# Substitutions in an antibody Fv against a Polyporaceae zinc-binding domain protein

The binder covered a surface made mostly of loops, bordered by a few helical residues, on the reverse transcriptase zinc-binding domain-containing protein from Polyporaceae. Every structure and binding outcome described here was predicted by computation, and none was measured.

Target: MAEVDSSMPSKEFDALLEGIPRRHANLLVQFRTNHVPLQSYLHRFGRAPDATCPTCLQEPETVAHYLFACPTYSLHRAIHFRTLCFSGRTLRTLLNSRDALRPLFAYINTTGRLRTVFGTLPDPCPDDDDTV

Starting Fv: VH: QVQLVQSGAEVKKPGSSVKVSCKASGYTITNYSMHWVRQAPGQGLEWMGIINPKTGSTYYNQRFKGRVTITADESTSTAYMELSSLRSEDTAVYYCARLPTLTNNKAYWGQGTLVTVSS VL: DIVMTQTPLSLSVTPGQPASISCRSSQSLEDLLGNLRLHWYLQKPGQSPQLLIYKGSNRASGVPDRFSGSGSGTDFTLKISRVEAEDVGVYYCMQDYSFPYTFGQGTKLEIK

A model of the two together, with the target as the first chain:
């Protein structure tokens, strides 16, 4: 079982999680541990007939595909990730940076891909990054 | 020796429908998505849509506004594209294709099916 | 929709001479994984399209090394170092970065 992001020590990640609501923290952990119910995960555990992305129909739906490459969501990335620098557009930085929390969850919400499992997740930092 | 063999040319009247078949051989049709692309005479290529034959899921170019239906039948290894409410501007050669992905760099195209829409 | 603009639309080349075809996209075709979502196809007279170059610069199997692709962002180039008679046809760039997938309008290559 490979983690999606194994480069960050658990101490720094735990500190990141303390500043956000539990629902957001739980989903972020699932992304980092490769346990988010995207099609590659569902296929790996026998819950889907194949790993093919259900929206673009062309590539396996991995965490990397969902976040960075799926042609169905190219506009969503252009809108929500535009403020992230190119060197910060990695799984490591997207999943472990406080500056990425709001863009990431806006992306998750507006794609709607995970809505049937997690519902709509409110802005983790509505008007203040220190708000929990 | 992957092959995609399409049904023969058709002549249709405006307002009718056409259904073009694409029989795949040399691979298992449910392992790869199938695309449909058309080319009006003397014109370029226009992407119409895609199907995952394993699940039946489709995505269509919105330019066809619900006139296109793509299906697949695993038991006959055949994909189909149906275009309804035909107009003269739908006169084109229609291709089925298996296009490259990030993990597979091969492309295969059917021989094309000429559909002529005339009154 | 991503607009793909090819120049020139027509090209006449003496055999043995080089040819260059430009493709410009209305937005960047580099996905966030660093893949160039730009491909080149050749449609020879009376034939179906065939893949020449995938992901910007990779030659498809069986494609001669006189064909090369380059470019990044919004600007891409297909080069033929020495044109041969069998290279006659229409060349298309194609993007699969964003739905709907789109093609350039084509560049017809002819022999002088």
């Amino acid at each position: 079982m490979a983690e999606v992001d194994s480069s960050m020590p658990s101490k720094e990640f735990d500190a990141l999680l303390e500043g956000i609501p539990r629902r957001h923290a739980n989903l972020l952990v699932q992304f980092r541990t490769n346990h988010v119910p995207l099609q590659s995960y569902l296929h790996r555990f026998g819950r889907a007939p194949d790993a093919t992305c259900p929206t673009c129909l062309q590539e396996p739906e991995t965490v990397a595909h969902y976040l960075f490459a799926c042609p169905t969501y190219s506009l969503h990335r252009a809108i929500h990730f535009r403020t992230l620098c190119f060197s910060g557009r990695t799984l490591r930085t997207l999943l472990n940076s406080r500056d990425a929390l709001r863009p990431l969850f806006a992306y998750i919400n507006t794609t709607g891909r995970l809505r049937t499992v997690f519902g709509t997740l409110p802005d983790p930092c509505p008007d203040d990054d220190d708000t929990v | 020796q992957v092959q995609l063999v399409q049904s023969g040319a058709e002549v249709k009247k405006p307002g009718s429908s056409v259904k073009v078949s694409c029989k795949a051989s040399g691979y298992t049709i449910t392992n790869y998505s199938m695309h449909w692309v058309r080319q009006a005479p003397g014109q370029g290529l226009e992407w119409m849509g895609i199907i995952n034959p394993k699940t039946g899921s489709t995505y269509y170019n919105q330019r066809f506004k619900g006139r296109v239906t793509i299906t697949a039948d695993e038991s006959t290894s055949t994909a189909y594209m149906e275009l309804s409410s035909l107009r003269s501007e739908d006169t084109a050669v229609y291709y089925c294709a298996r296009l490259p992905t990030l993990t597979n760099n091969k492309a295969y195209w059917g021989q094309g099916t000429l559909v002529t829409v005339s009154s | 929709d991503i607009v793909m603009t090819q120049t020139p639309l027509s090209l006449s080349v003496t055999p043995g001479q080089p040819a260059s075809i430009s493709c410009r996209s209305s937005q960047s075709l580099e996905d966030l994984l660093g893949n160039l979502r730009l491909h080149w196809y050749l449609q020879k007279p009376g034939q179906s399209p065939q893949l020449l170059i995938y992901k910007g610069s990779n030659r498809a199997s069986g494609v001669p090394d006189r064909f090369s692709g380059s470019g990044s962002g919004t600007d891409f180039t297909l080069k033929i170092s020495r044109v041969e008679a069998e290279d006659v046809g229409v060349y298309y760039c194609m993007q699969d970065y964003s739905f709907p997938y789109t093609f350039g309008q084509g560049t017809k290559l002819e022999i002088k």

Binder residues are labelled HC (heavy chain) or LC (light chain), and unlabelled residues belong to the target. Numbering runs sequentially along each chain. At the start, the HC loops lay over Pro49, Asp50 and Leu57 to Glu59, while the LC loops mainly covered Phe68, Ala69, Pro71 and Ser74. Each round was built on the parent, the best design so far, and compared with it.

## Round 1: HC p.Thr103Ala + LC p.Leu33Phe

These substitutions were predicted to impair binding severely. HC Thr103 had only grazed Glu59, whereas LC Leu33 had rested against Ala64, Phe68 and Ala69. An aromatic ring may have fitted that patch poorly, but the variant could not be placed reliably, and neither change was tested alone.

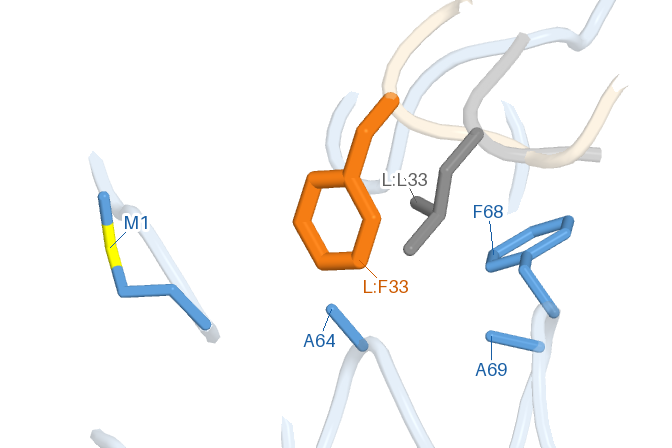
LC p.Leu33Phe near Ala64, Phe68 and Ala69, with the old side chain gray, the new one orange and target residues blue. These views use one predicted model apiece and draw its polar contacts as dashes; the text goes by what most predictions agree on, which may be fewer bonds.

## Round 2: LC p.Leu32Ile + LC p.Arg37Lys

The pair came out far behind in the prediction. LC Leu32 had touched Phe68 and Arg89 and shared a backbone hydrogen bond with Phe68, while LC Arg37 had formed a salt bridge with Glu59. Hydrophobicity and charge were preserved, so branching or reach may have mattered, though no dependable complex emerged to check this.

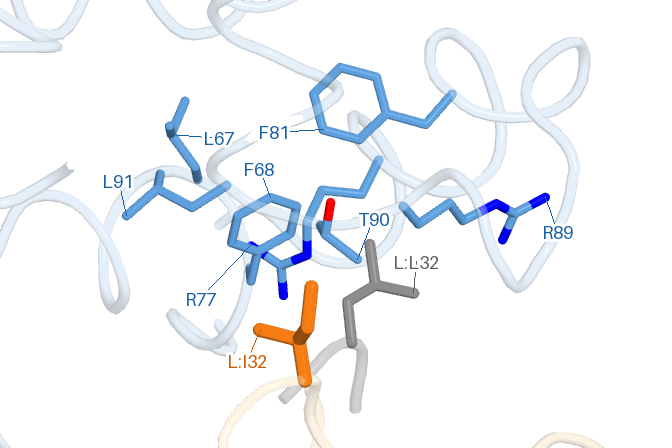
LC p.Leu32Ile beside target Phe68, Arg77, Phe81 and Arg89.

## Round 3: HC p.Ser33Gln + HC p.Leu99His + LC p.Asp31Phe

The predicted effect was strongly negative. HC Ser33 had hydrogen-bonded to the Leu57 backbone, HC Leu99 had brushed Gln58, and LC Asp31 had lain against Ala69. Enlarging the two small residues could have crowded the interface, but the variant's position was uncertain. The starting design remained the parent.

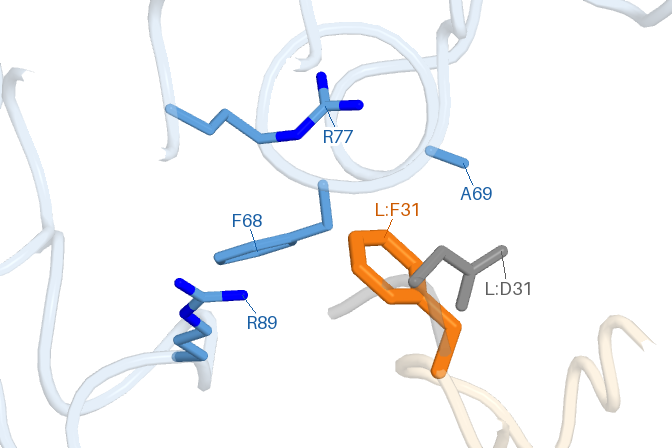
LC p.Asp31Phe with target Phe68, Ala69, Arg77 and Arg89.

## Round 4: LC p.Leu32Gly + LC p.Ser98Thr + LC p.Phe99Arg

This combination was predicted to improve binding and became the parent. LC Gly32 gave up leucine's packing but retained the backbone bond with Phe68. LC Thr98 kept the hydrogen bond to Ser74 and added one to the Pro71 backbone. LC Phe99 had contacted Cys56 and Pro71, with a backbone bond to the latter; LC Arg99 instead hydrogen-bonded to the Thr55 backbone and to Thr72, against which it also lay.

Meanwhile, Gln58 switched hydrogen-bond partners from HC His35 and HC Pro100 to LC Asp96 and LC Tyr101, and HC Ser57 loosened from Leu57. Arginine's reach and multiple donors plausibly suited the loop's oxygen atoms, although no single substitution could be credited.

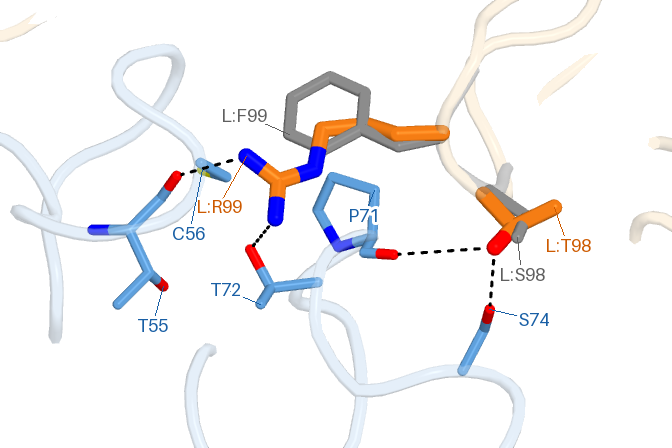
LC p.Ser98Thr + LC p.Phe99Arg among target Thr55, Cys56, Pro71, Thr72 and Ser74.

## Round 5: HC p.Asn52Ser + LC p.Thr98Val + LC p.Arg99Lys

The variant was predicted to bind far worse than the new parent, and its placement was unreliable. All three replaced residues had made hydrogen bonds, including HC Asn52 with Asp50. Serine is shorter than asparagine, valine lacks threonine's hydroxyl, and lysine has fewer donors than arginine, so several bonds may have weakened together.

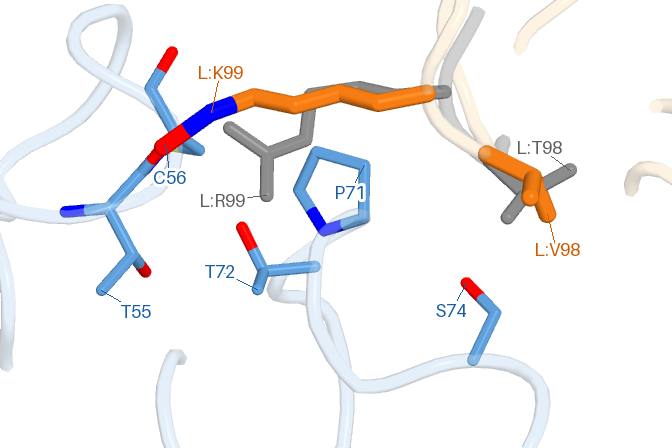
LC p.Thr98Val + LC p.Arg99Lys near target Thr55, Pro71, Thr72 and Ser74.

## Round 6: LC p.Asp31Trp + LC p.Leu33Ile + LC p.Arg99His

Together these were predicted to be harmful. LC Trp31 exchanged Ala69 for Phe68, Arg77, Phe81 and Arg89, but LC Ile33 lost steady contact and LC Gly32 lost its backbone bond. LC His99 dropped the bonds to Thr55 and Thr72 and reproduced the original phenylalanine's contacts, while Gln58 returned to its HC partners. The broader tryptophan packing apparently did not offset the losses.

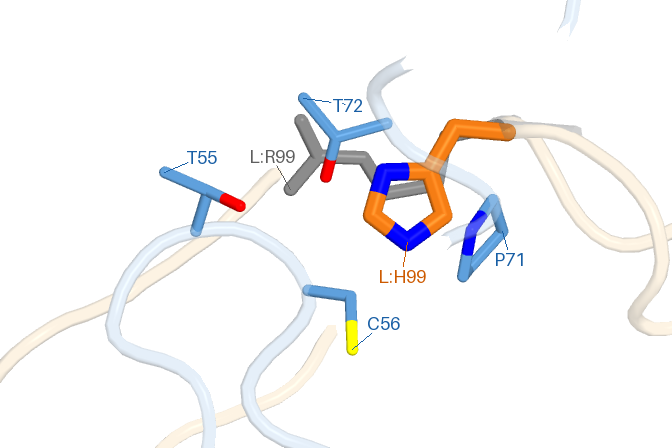
LC p.Arg99His with target Thr55, Cys56, Pro71 and Thr72.

## Round 7: HC p.Ser57Lys + HC p.Ala107Ser

This pair came out ahead in the prediction, and both substitutions were carried forward. HC Ser57 had scarcely reached Leu57, whereas HC Lys57 lay against both Pro54 and Leu57. HC position 107 had no stable contact before or after. Lysine's long hydrocarbon stem probably suited these nonpolar neighbours, although its effect was not isolated.

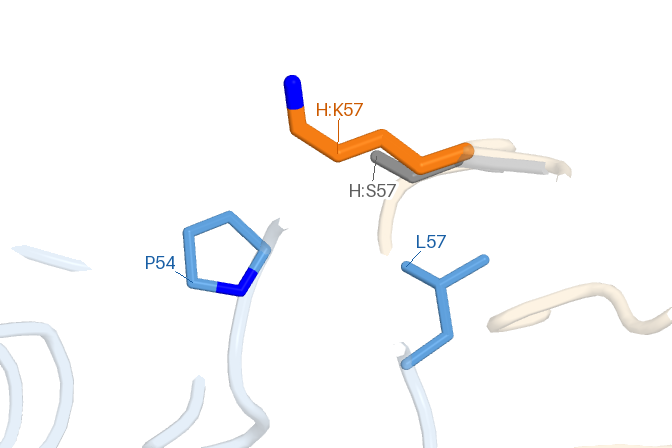
HC p.Ser57Lys beside target Pro54 and Leu57.

## Round 8: HC p.Thr103Met + LC p.Tyr97Ile

Binding was predicted to be much worse. HC Thr103 had only skimmed Pro60, while LC Tyr97 had rested on Ser74. Losing the flat ring or lengthening the HC side chain might have disturbed the fit, but no trustworthy arrangement was obtained.

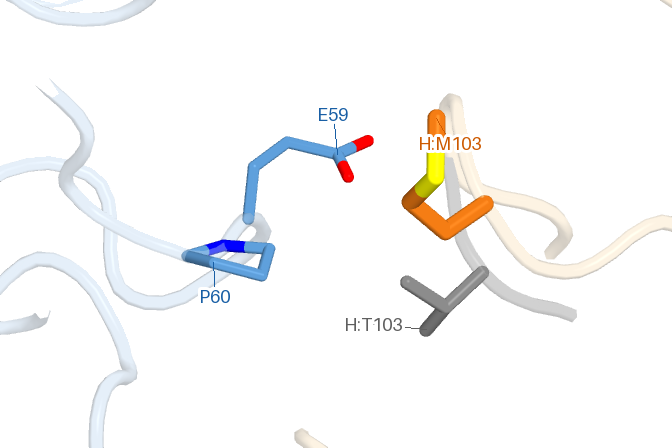
HC p.Thr103Met laid onto the parent's pose, near target Glu59 and Pro60.

## Round 9: HC p.Asn52Lys + LC p.Gly32Ile

These changes had a large negative predicted effect and left the binding geometry unresolved. HC Asn52 had bonded to Asp50, and LC Gly32 to the Phe68 backbone. A positive charge near Asp50 was not enough to make the pair favorable. Isoleucine at LC position 32 had now appeared in two setbacks, suggesting that branching close to the backbone might strain this loop.

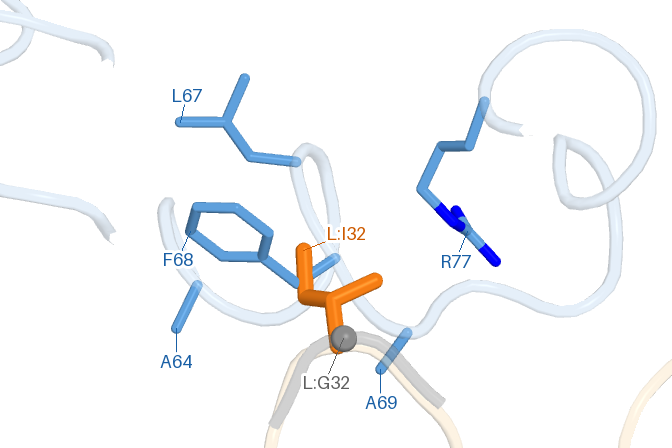
LC p.Gly32Ile overlaid on the parent's pose, with target Leu67, Phe68 and Ala69.

## Round 10: LC p.Gly32Arg + LC p.Arg99Lys

The two substitutions were predicted to impair binding greatly. With no reliable complex, the fate of the parent's bonds to Phe68, Thr55 and Thr72 was unknown. As in round 5, lysine may have failed to mimic arginine's bonding geometry, but the added bulk and charge at LC position 32 could equally have been responsible.

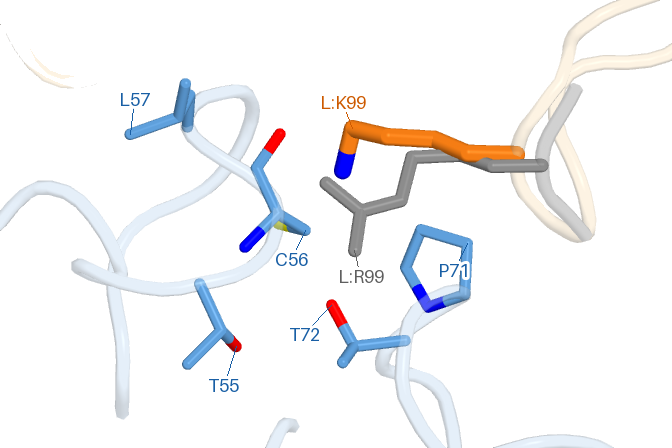
LC p.Arg99Lys placed on the parent's pose, near target Thr55, Cys56 and Thr72.

## Round 11: LC p.Asp31Trp + LC p.Asp96Asn + LC p.Tyr101Val

In the prediction, this variant fell far behind. LC Asp31 had touched Ala69, LC Asp96 and LC Tyr101 had both hydrogen-bonded to Gln58, and the tyrosine had also pressed against Gln58 and Pro71. Valine offers neither a ring nor a hydroxyl, so Gln58 may have lost support, though the new contacts could not be established.

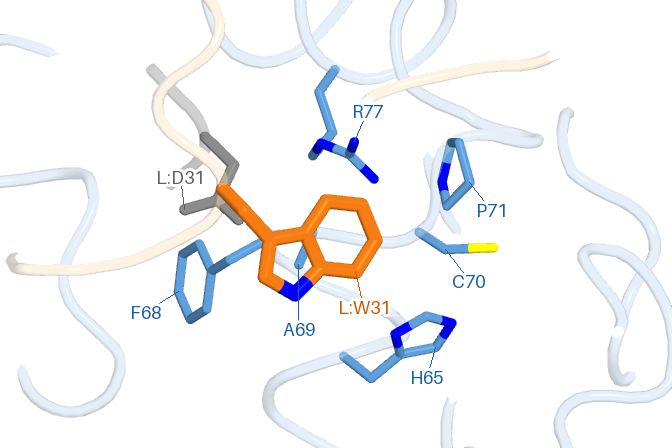
LC p.Asp31Trp superimposed on the parent's pose, with target Phe68, Ala69, Pro71 and Arg77.

## Round 12: HC p.Asn104Asp + LC p.Pro100Glu

The pair was predicted to be helpful and entered the parent. Neither position held steady contact with the target before or after. Elsewhere, LC Arg99 gained packing against Cys56, while the LC Arg37 salt bridge to Glu59 disappeared, as did the bonds from LC Asp96 to Gln58 and LC Thr98 to Ser74. These contacts did not explain the gain; altered loop shape or charge may have contributed.

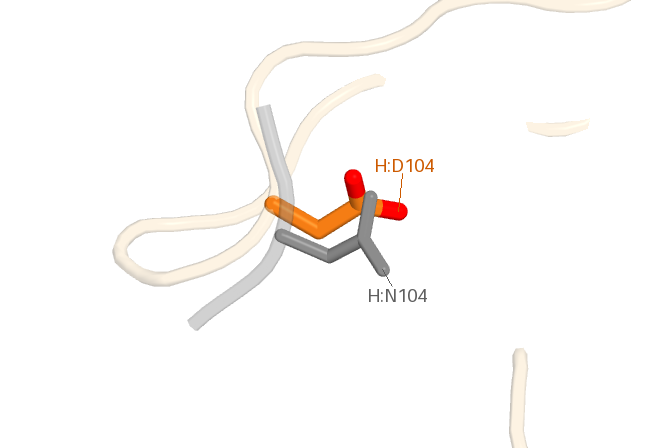
HC p.Asn104Asp, with no target residue close enough to be drawn.

## Round 13: LC p.Leu33Glu + LC p.Arg99Pro

This variant was predicted to bind far worse. LC Glu33 kept leucine's contact with Ala69 but lost Phe68. LC Pro99 touched Pro71 and Thr72, without arginine's bond to Thr55 or contact with Cys56. A carboxylate probably suited the nonpolar patch poorly, and proline had no hydrogen-bond donor to offer.

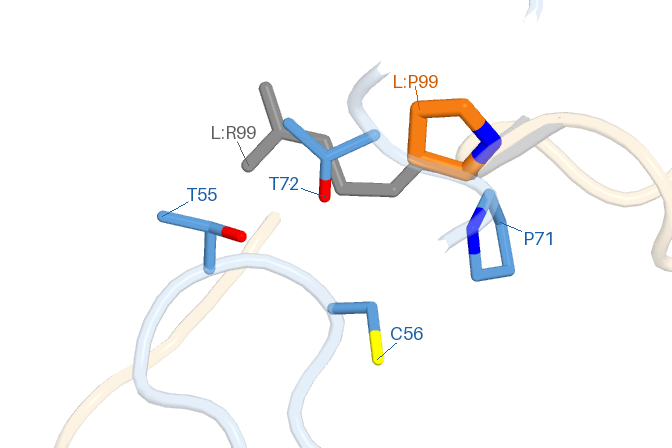
LC p.Arg99Pro among target Thr55, Cys56, Pro71 and Thr72.

## Round 14: HC p.Thr101Glu + LC p.Asp96Leu

The predicted effect was negative, so the parent was retained. HC Glu101 settled against Gln58, where threonine had only grazed Gln58 and Glu59, and LC position 96 remained a marginal contact. LC Arg37 regained its salt bridge and engaged Ala69 and Pro71, but HC Leu102 lost its backbone bond to Glu59. That loss, or the new negative charge near Glu59, may have outweighed the gains.

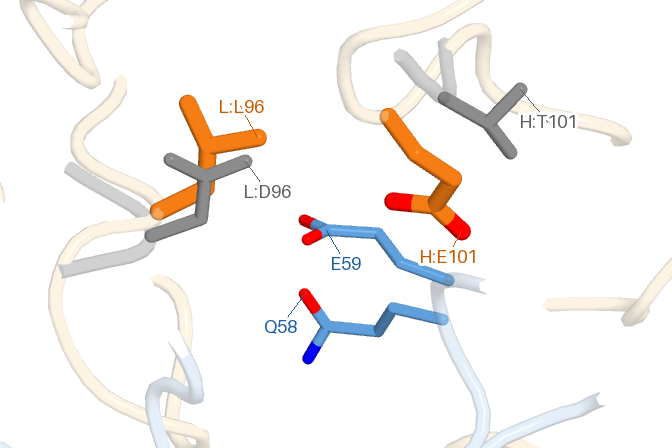
HC p.Thr101Glu + LC p.Asp96Leu with target Gln58 and Glu59.

## The resulting design

The design from round 12 was the overall best and was predicted to bind far better than the start. It carried HC p.Ser57Lys + HC p.Asn104Asp + HC p.Ala107Ser + LC p.Leu32Gly + LC p.Ser98Thr + LC p.Phe99Arg + LC p.Pro100Glu.

Final Fv: VH: QVQLVQSGAEVKKPGSSVKVSCKASGYTITNYSMHWVRQAPGQGLEWMGIINPKTGKTYYNQRFKGRVTITADESTSTAYMELSSLRSEDTAVYYCARLPTLTDNKSYWGQGTLVTVSS VL: DIVMTQTPLSLSVTPGQPASISCRSSQSLEDGLGNLRLHWYLQKPGQSPQLLIYKGSNRASGVPDRFSGSGSGTDFTLKISRVEAEDVGVYYCMQDYTREYTFGQGTKLEIK

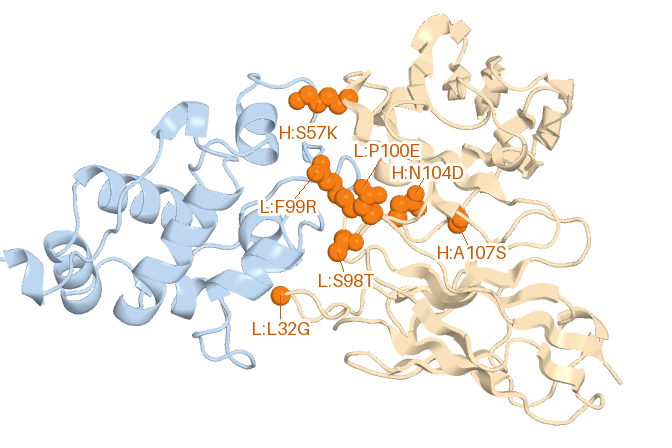
The whole final complex, with the target pale blue, the binder pale orange and side chains that differ from the start as orange spheres.

## What this target wants from a binder

The predictions favored hydrogen bonds along the target's loops, flanked by modest packing. In the confidently modelled final interface, HC Ser33 bonded to Leu57, HC Asn52 to Asp50, and the HC Leu102 backbone to Glu59. Gln58 was held by HC His35 and the backbones of HC Leu99 and HC Pro100. HC Ile50, HC Lys54 and HC Lys57 supplied packing, and LC Tyr97 engaged Ser74.

Among the positions varied, the predictions favored a long side chain at HC 57 to reach Pro54, glycine at LC 32 with its backbone bonded to Phe68, leucine at LC 33 against Phe68 and Ala69, and arginine at LC 99 to reach the Thr55 backbone. Acidic residues at HC 104 and LC 100 were favored together without steady target contact.

They disfavored combinations containing aromatics at LC 31, isoleucine or arginine at LC 32, or replacements for HC Asn52, LC Leu33 or LC Arg99, even conservative ones. Extra packing or a restored salt bridge did not guarantee better predicted binding. Because every round changed several residues, each single-position preference remains an inference.